# Side-chain swaps in a nanobody against an anti-sigma factor antagonist

The target was an anti-sigma factor antagonist from Chloroflexota.

Target sequence: MEIKTKQLKRVDIIELYGRVDSNSAAQLEEAFKAITSEKRFRIVVDMEHLEYISSRGLRALITALKETRRWNRGDVRLCCIPQRIKLDVFDLTGLTPLFKIYSSSVEAVGSF

Starting nanobody, numbered sequentially along the chain: DVQLVESGGGLVQPGGSLRLSCAASESISSDDMMAWYRQGPGEQRELVAVILPEDDIIYADSVKGRFTISRDNAKNMVYLLMSNLRPEDTAVYYCNRVLSDPWGQGTQVTVSS

Here is the predicted structure of the unmutated complex.
Amino acid sequence: MEIKTKQLKRVDIIELYGRVDSNSAAQLEEAFKAITSEKRFRIVVDMEHLEYISSRGLRALITALKETRRWNRGDVRLCCIPQRIKLDVFDLTGLTPLFKIYSSSVEAVGSF
Amino acid sequence: DVQLVESGGGLVQPGGSLRLSCAASESISSDDMMAWYRQGPGEQRELVAVILPEDDIIYADSVKGRFTISRDNAKNMVYLLMSNLRPEDTAVYYCNRVLSDPWGQGTQVTVSS
């Protein structure tokens, strides 16, 4: 699993590559903490190359969602979710309505 | 892998309260995400509430302020306290670990005069 981060002027992008399993979910948690510790709360997670995400990986997303939304200071928004991940993970667990989801990173960034 | 048994459902009048229970066959870790879902007649199963590690909680907007999720990890139990029930809360309620495939039979909640 590989995580690439990009810092734009107002928004940070986390790009996920491969499998976010229980062992690698900690890297995702740390990526979120690194961003929020810098007082930055507008985060896009690009899932175009995501192959799998575990419940611990979902926990990292939801925890970051809660943290960034405190005091209306930001959000975690998702883009480019592969159809299989959308159906098998987000729709199946009922978590889809919690997130704002976009078809491209440009749209997700522009939504802020 | 974890077997989950829901209970506590029943028939209740609008404005009433119920407490649902979910017993797990195996230990529930403080790191687990546990959730209640519900499915009304002819509807898709929807999330009601999820309890995150360290008891951080997210509710669906439709139940916020009326329902309370909690857990007792020592007893392998998850609870849903439902207050001020409405006819639209009528559904079969399911408890599950997030991303767990096996679902229990659920417990029926019917809100009707």
């Amino acid at each position: 699993m590989e995580i690439k981060t990009k810092q734009l002027k107002r928004v940070d992008i986390i790009e996920l590559y491969g499998r976010v399993d229980s062992n690698s979910a900690a890297q995702l948690e740390e990526a979120f903490k690194a961003i929020t510790s810098e007082k930055r709360f507008r985060i896009v997670v690009d899932m175009e190359h995501l192959e799998y995400i575990s419940s611990r990986g979902l926990r990292a997303l939801i925890t970051a969602l809660k943290e960034t939304r405190r005091w209306n200071r930001g959000d975690v928004r998702l883009c480019c979710i592969p159809q299989r991940i959308k159906l098998d993970v987000f729709d199946l667990t009922g978590l889809t309505p919690l997130f704002k989801i976009y078809s491209s990173s440009v749209e997700a960034v522009g939504s802020f | 892998d974890v077997q989950l048994v829901e209970s506590g459902g029943g028939l209740v009048q609008p404005g009433g309260s119920l407490r649902l229970s979910c017993a797990a066959s195996e230990s529930i870790s403080s790191d687990d995400m546990m959730a209640w879902y519900r499915q009304g007649p002819g509807e898709q199963r929807e999330l009601v509430a999820v309890i995150l590690p360290e008891d951080d909680i997210i509710y669906a907007d439709s139940v916020k302020g009326r329902f309370t999720i909690s857990r007792d990890n020592a007893k392998n139990m998850v609870y849903l306290l439902m207050s001020n029930l409405r006819p639209e809360d009528t559904a079969v309620y399911y408890c599950n670990r997030v991303l767990s495939d096996p679902w229990g039979q659920g417990t029926q909640v019917t809100v009707s005069s």

All structures and outcomes described here were predicted by a model, and none was measured experimentally.

## Leu52Lys

Swapping the binder's CDR2 residue Leu52 for lysine lowered predicted affinity. Neither the starting design nor this variant could be placed reliably on the target, so no contacts explained the difference. The starting design remained the parent.

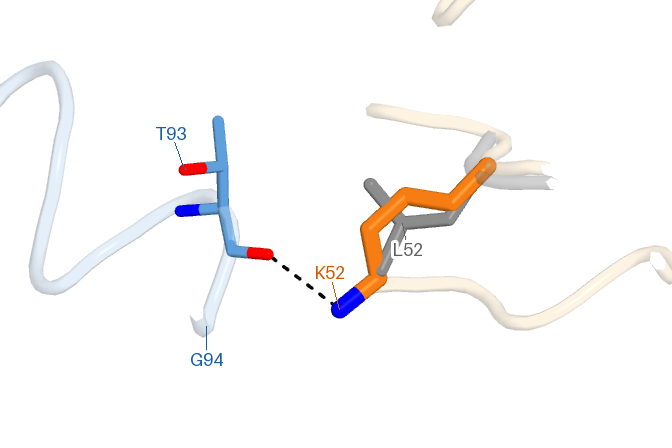
Leu52Lys near target Thr93 and Gly94, with the old binder laid onto the new pose, the old side chain in gray, the new one in orange and target residues in blue. Each close-up shows one of several predicted models, with close polar atoms joined by dashes; the text goes by what most predictions agree on, which may be fewer bonds.

## Leu52Thr

With threonine at the same position, predicted affinity rose sharply. The binder now adopted a well-defined pose, in which Thr52 lay against target Ile62. Threonine is shorter than leucine or lysine, and it probably fitted a space that accommodated neither while still offering a methyl group for packing. This variant became the parent.

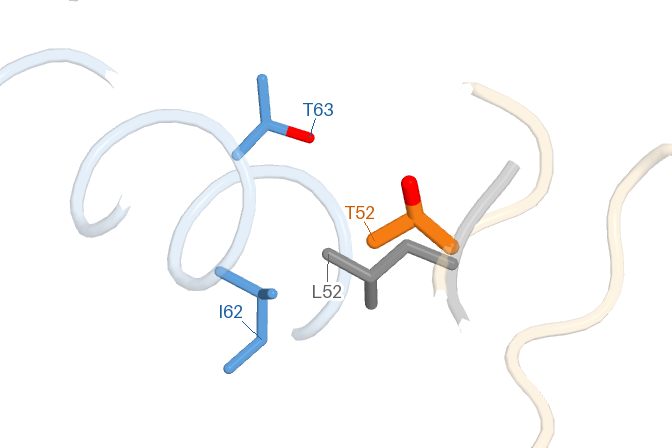
Leu52Thr beside target Ile62 and Thr63.

## Glu54Lys

Predicted affinity fell when Glu54 in CDR2 became lysine. The glutamate had formed a salt bridge with target Arg59, whereas the lysine found no lasting partner, and binder Val50 also lost contact with target Ile62. Reversing the charge near an arginine plausibly replaced attraction with repulsion. Glu54 was retained.

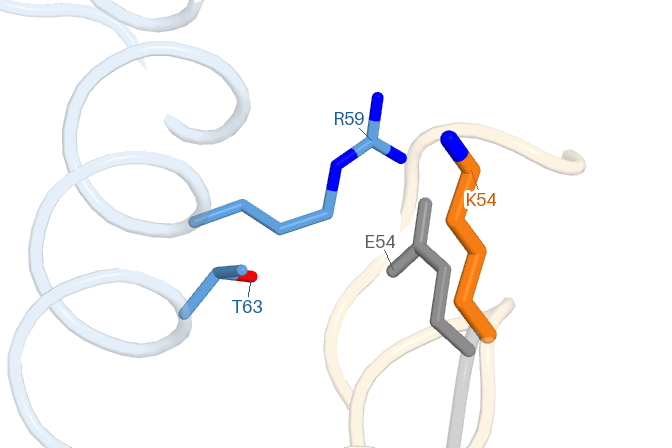
Glu54Lys with target Arg59 and Thr63.

## Met33Phe

The CDR1 swap Met33Phe caused a large fall in predicted affinity and was discarded. Met33 had rested against Leu58, Arg59 and Ile62 on a target helix, but the variant had no dependable pose. A rigid aromatic ring may have been too bulky for a site that a flexible methionine could occupy.

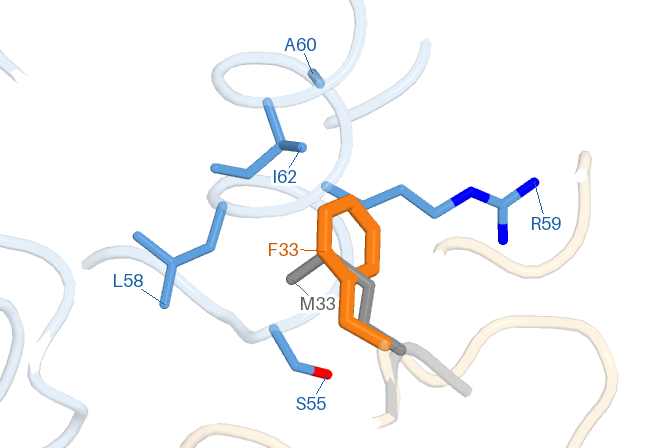
Met33Phe laid onto the parent's pose, with target Ser55, Leu58, Arg59, Ala60 and Ile62.

## Ser30Tyr/Thr52Ile

Together, Ser30Tyr in CDR1 and Thr52Ile in CDR2 lowered predicted affinity. Ser30 had only grazed target Arg59, and Tyr30 made no consistent contact. Ile52 kept the contact with target Ile62 and added Arg59, but three nearby interactions disappeared: Val50 against target Ile62, the Glu54 salt bridge to target Arg59, and the Asp56 hydrogen bond to target Thr63. The larger isoleucine may have displaced CDR2, although the two swaps were not tested separately. Neither was kept.

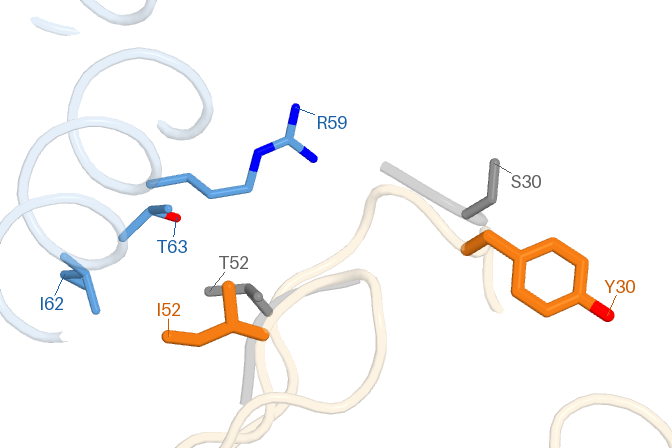
Ser30Tyr/Thr52Ile with target Arg59, Ile62 and Thr63.

## Ser30Gly

Ser30Gly left predicted affinity essentially unchanged. Glycine, like serine, made only marginal contact with target Arg59, suggesting that the serine side chain contributed little to the interface. The parent kept Ser30.

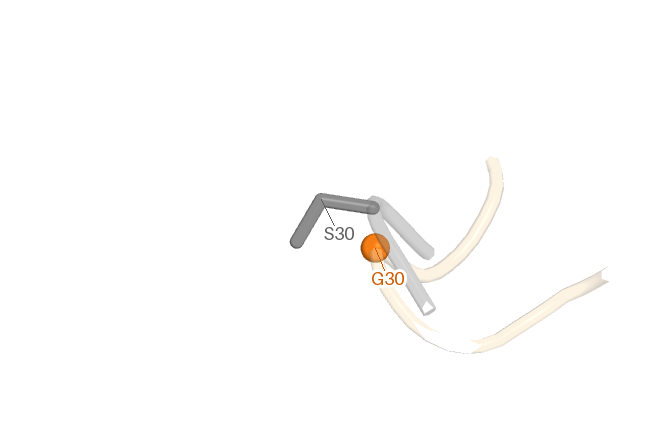
Ser30Gly, with no target residue near enough to be drawn.

## Leu99Tyr

In CDR3, replacing Leu99 with tyrosine made predicted affinity fall. Both side chains contacted target Ser55, Leu58, Val89 and Thr93, so the larger ring gained no new partners, while binder Val50 separated from target Ile62. Accommodating tyrosine may have shifted the binder, but the local contacts alone did not explain the result. Leu99 stayed.

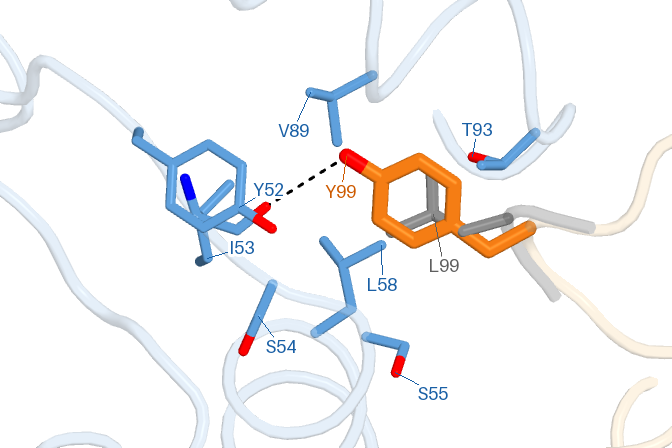
Leu99Tyr among target residues including Ser55, Leu58, Val89 and Thr93.

## Glu54Tyr/Asp56Thr

Predicted affinity fell with the paired CDR2 swaps Glu54Tyr/Asp56Thr. Tyr54 lay against target Arg59 in place of the salt bridge, and Thr56 still touched target Lys66 but lacked the aspartate's hydrogen bond to target Thr63. Binder Ile58 moved from target Lys66 to Ile62, which binder Val50 no longer reached. Removing two negative charges opposite a basic surface was a plausible cause, though neither swap could be blamed individually. The parent was unchanged.

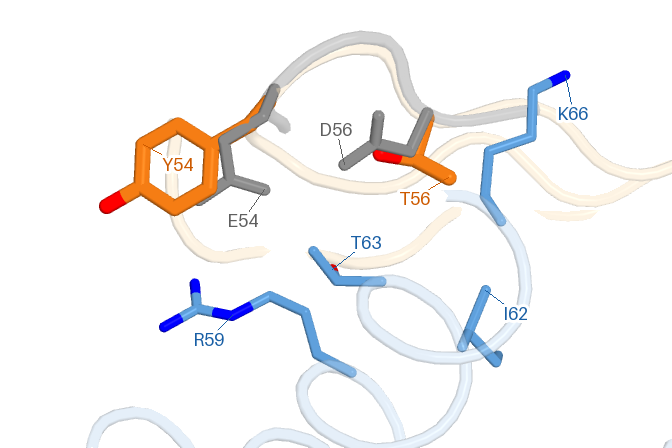
Glu54Tyr/Asp56Thr with target Arg59, Ile62, Thr63 and Lys66.

## Met33Leu

Met33Leu raised predicted affinity and joined Thr52 in the new parent. Leucine contacted only target Leu58, whereas methionine had also reached Arg59 and Ile62, so the contacts did not account for the gain. One possibility is that leucine, similarly hydrophobic but less flexible, gave up less conformational freedom at the interface.

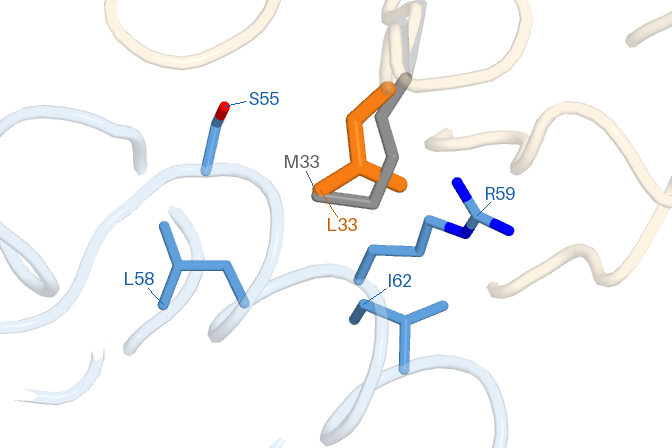
Met33Leu facing target Ser55, Leu58, Arg59 and Ile62.

## Leu33Trp

When Leu33 became tryptophan, predicted affinity fell steeply. Leucine had sat against target Leu58, but the variant could no longer be positioned with confidence. Taken with the phenylalanine result, this suggested that the site had too little room for an aromatic ring. The parent kept Leu33.

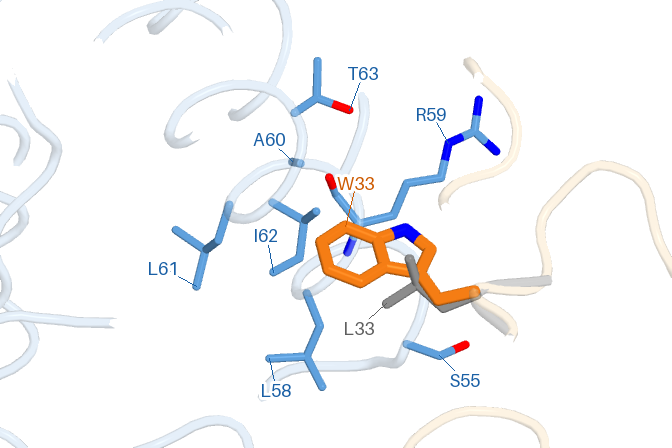
Leu33Trp laid onto the parent's pose, with target Ser55 and Leu58 through Thr63.

## Val50Leu

A large fall in predicted affinity followed the CDR2 swap Val50Leu. Both residues touched target Ile62, but the surrounding contacts changed. Binder Ile57 gained a backbone hydrogen bond to target Lys66, and binder Ile58 reached target Ile62. Meanwhile, binder Ser30 lost a backbone hydrogen bond to target Arg59, and binder Asp56 stopped packing against target Thr63 and Lys66. The extra carbon may have forced a less favorable seating on the helix. Val50 was retained.

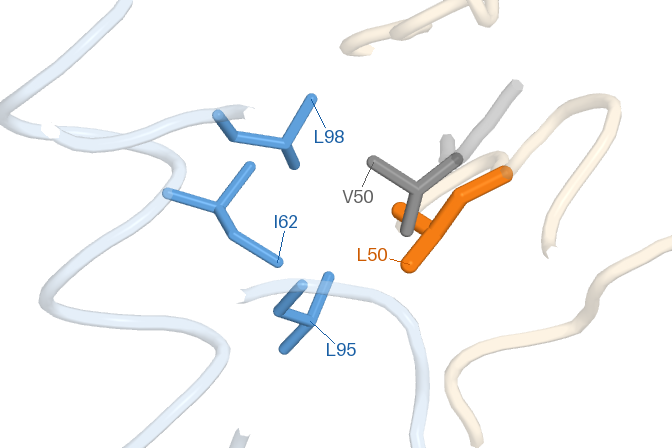
Val50Leu with target Ile62, Leu95 and Leu98.

## Thr52Leu

Restoring the starting leucine with Thr52Leu sharply lowered predicted affinity. Thr52 had packed against target Arg59 and Ile62 in this parent, and with leucine the defined pose was lost. The preference for threonine thus held with either methionine or leucine at binder position 33, consistent with limited space at position 52. The swap was dropped.

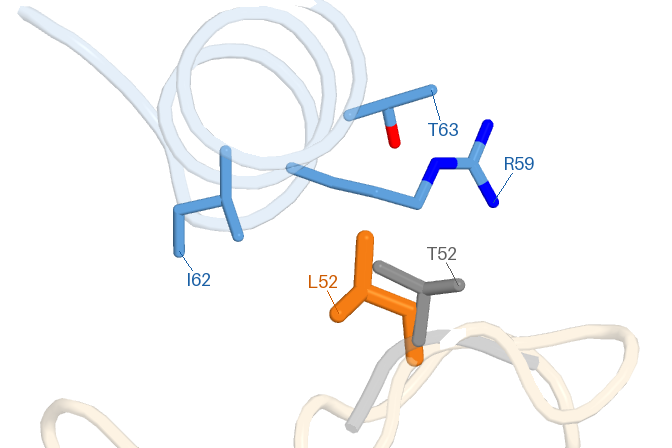
Thr52Leu near target Arg59, Ile62 and Thr63.

## Ile57Ser

Predicted affinity rose with Ile57Ser in CDR2. Ile57 had merely brushed target Lys66, whereas Ser57 hydrogen-bonded to it through the binder's backbone. Binder Leu33 also gained contact with target Ile62, although binder Asp56 lost its hydrogen bond and packing with target Thr63. Because the new bond did not use the serine hydroxyl, the smaller residue probably helped by letting the main chain settle differently. This variant became the parent.

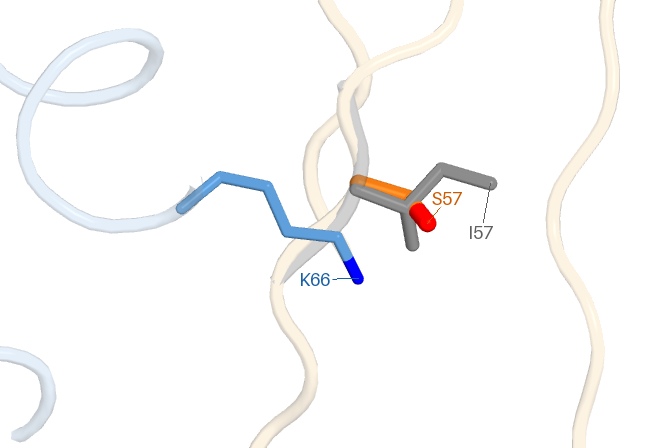
Ile57Ser beside target Lys66.

## Pro53Gln/Ser100Gly

Combining Pro53Gln in CDR2 with Ser100Gly in CDR3 raised predicted affinity, and both were carried forward. Pro53 had leaned on target Arg59, while Gln53, whose amide can accept a hydrogen bond, formed one with that arginine. In CDR1, Asp31 lost a salt bridge to target Arg59, but Asp32 gained packing and a hydrogen bond with target Ser55, plus a hydrogen bond to the backbone of target Arg56. Binder position 100 had no persistent target contact before or after. Glycine could still have altered the loop's shape, so the gain could not be assigned to Gln53 alone.

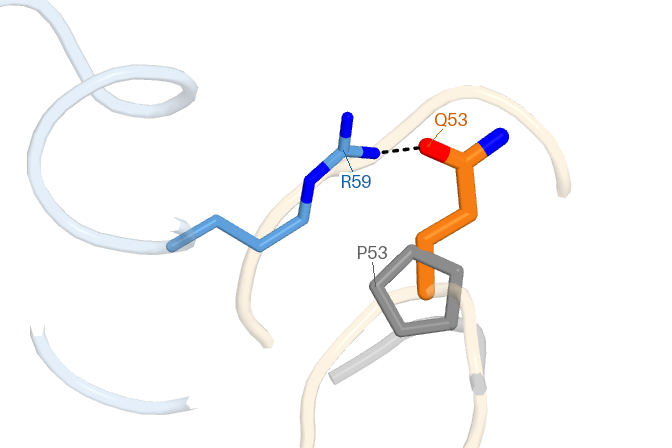
Pro53Gln beside target Arg59.

## Leu33Met

Returning Leu33 to methionine made predicted affinity fall by a wide margin. Both side chains contacted target Leu58, Arg59 and Ile62. However, neighboring Asp32 lost its packing against target Ser55 and Arg56 and its hydrogen bond to the Arg56 backbone, while binder Ser30 gained a backbone hydrogen bond to target Arg59. In this parent, leucine may have helped hold CDR1 in a shape that suited Asp32. Leu33 stayed.

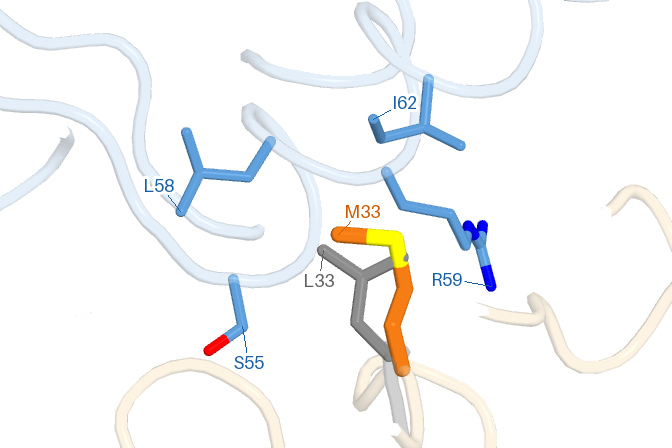
Leu33Met with target Ser55, Leu58, Arg59 and Ile62.

## Leu33Gln

For Leu33Gln, predicted affinity fell far below that of the parent. Leucine had packed against target Leu58, Arg59 and Ile62, but no reliable pose emerged with glutamine. As the two are broadly similar in size, the likely problem was a polar amide in a largely nonpolar contact. The swap was not kept.

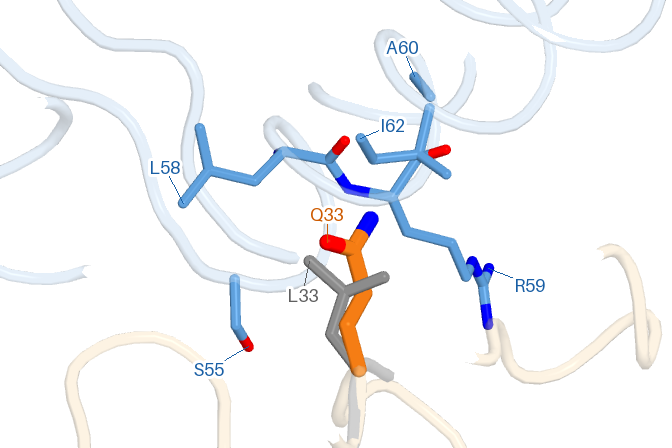
Leu33Gln laid onto the parent's pose, with target Ser55, Leu58, Arg59, Ala60 and Ile62.

## Met33Leu/Leu52Thr/Pro53Gln/Ile57Ser/Ser100Gly

The best design carried these five swaps. Its predicted affinity was far above that of the starting nanobody, and its interface was modelled with confidence.

Final sequence: DVQLVESGGGLVQPGGSLRLSCAASESISSDDLMAWYRQGPGEQRELVAVITQEDDSIYADSVKGRFTISRDNAKNMVYLLMSNLRPEDTAVYYCNRVLGDPWGQGTQVTVSS

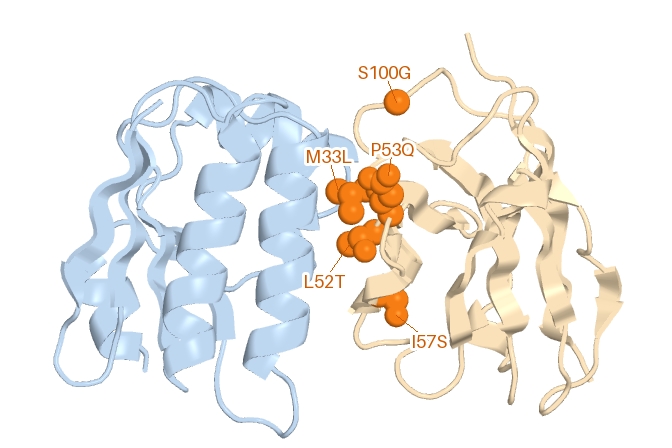
The whole final complex, with the target in pale blue, the binder in pale orange and side chains that differ from the start as orange spheres.

The predictions favored compact side chains against the target helix bearing Leu58, Arg59 and Ile62: leucine at binder position 33, valine at 50 and threonine at 52. Binder Leu99, preferred over tyrosine, covered target Ser55, Leu58 and Thr93. Several unvaried positions extended the interface. Binder Tyr37 and Val98 met target Thr93, binder Leu47 met target Gly94 and Leu98, and binder Ile58 met target Leu65, Lys66 and Leu98.

Around this core, the favored design supplied acidic or hydrogen-bonding partners for the target's basic residues. Binder Asp32 formed a salt bridge with target Arg59 and also engaged Ser55 and Arg56, while binder Gln53 hydrogen-bonded to the same Arg59. Binder Asp56 and the backbone of the small Ser57 met target Lys66. Glutamate was preferred to lysine at binder position 54, although its salt bridge was not among the final contacts.

The predictions argued against aromatic residues, glutamine or methionine at binder position 33, against removing negative charge from CDR2, and against enlarging positions 50 or 52, where even leucine carried a large penalty.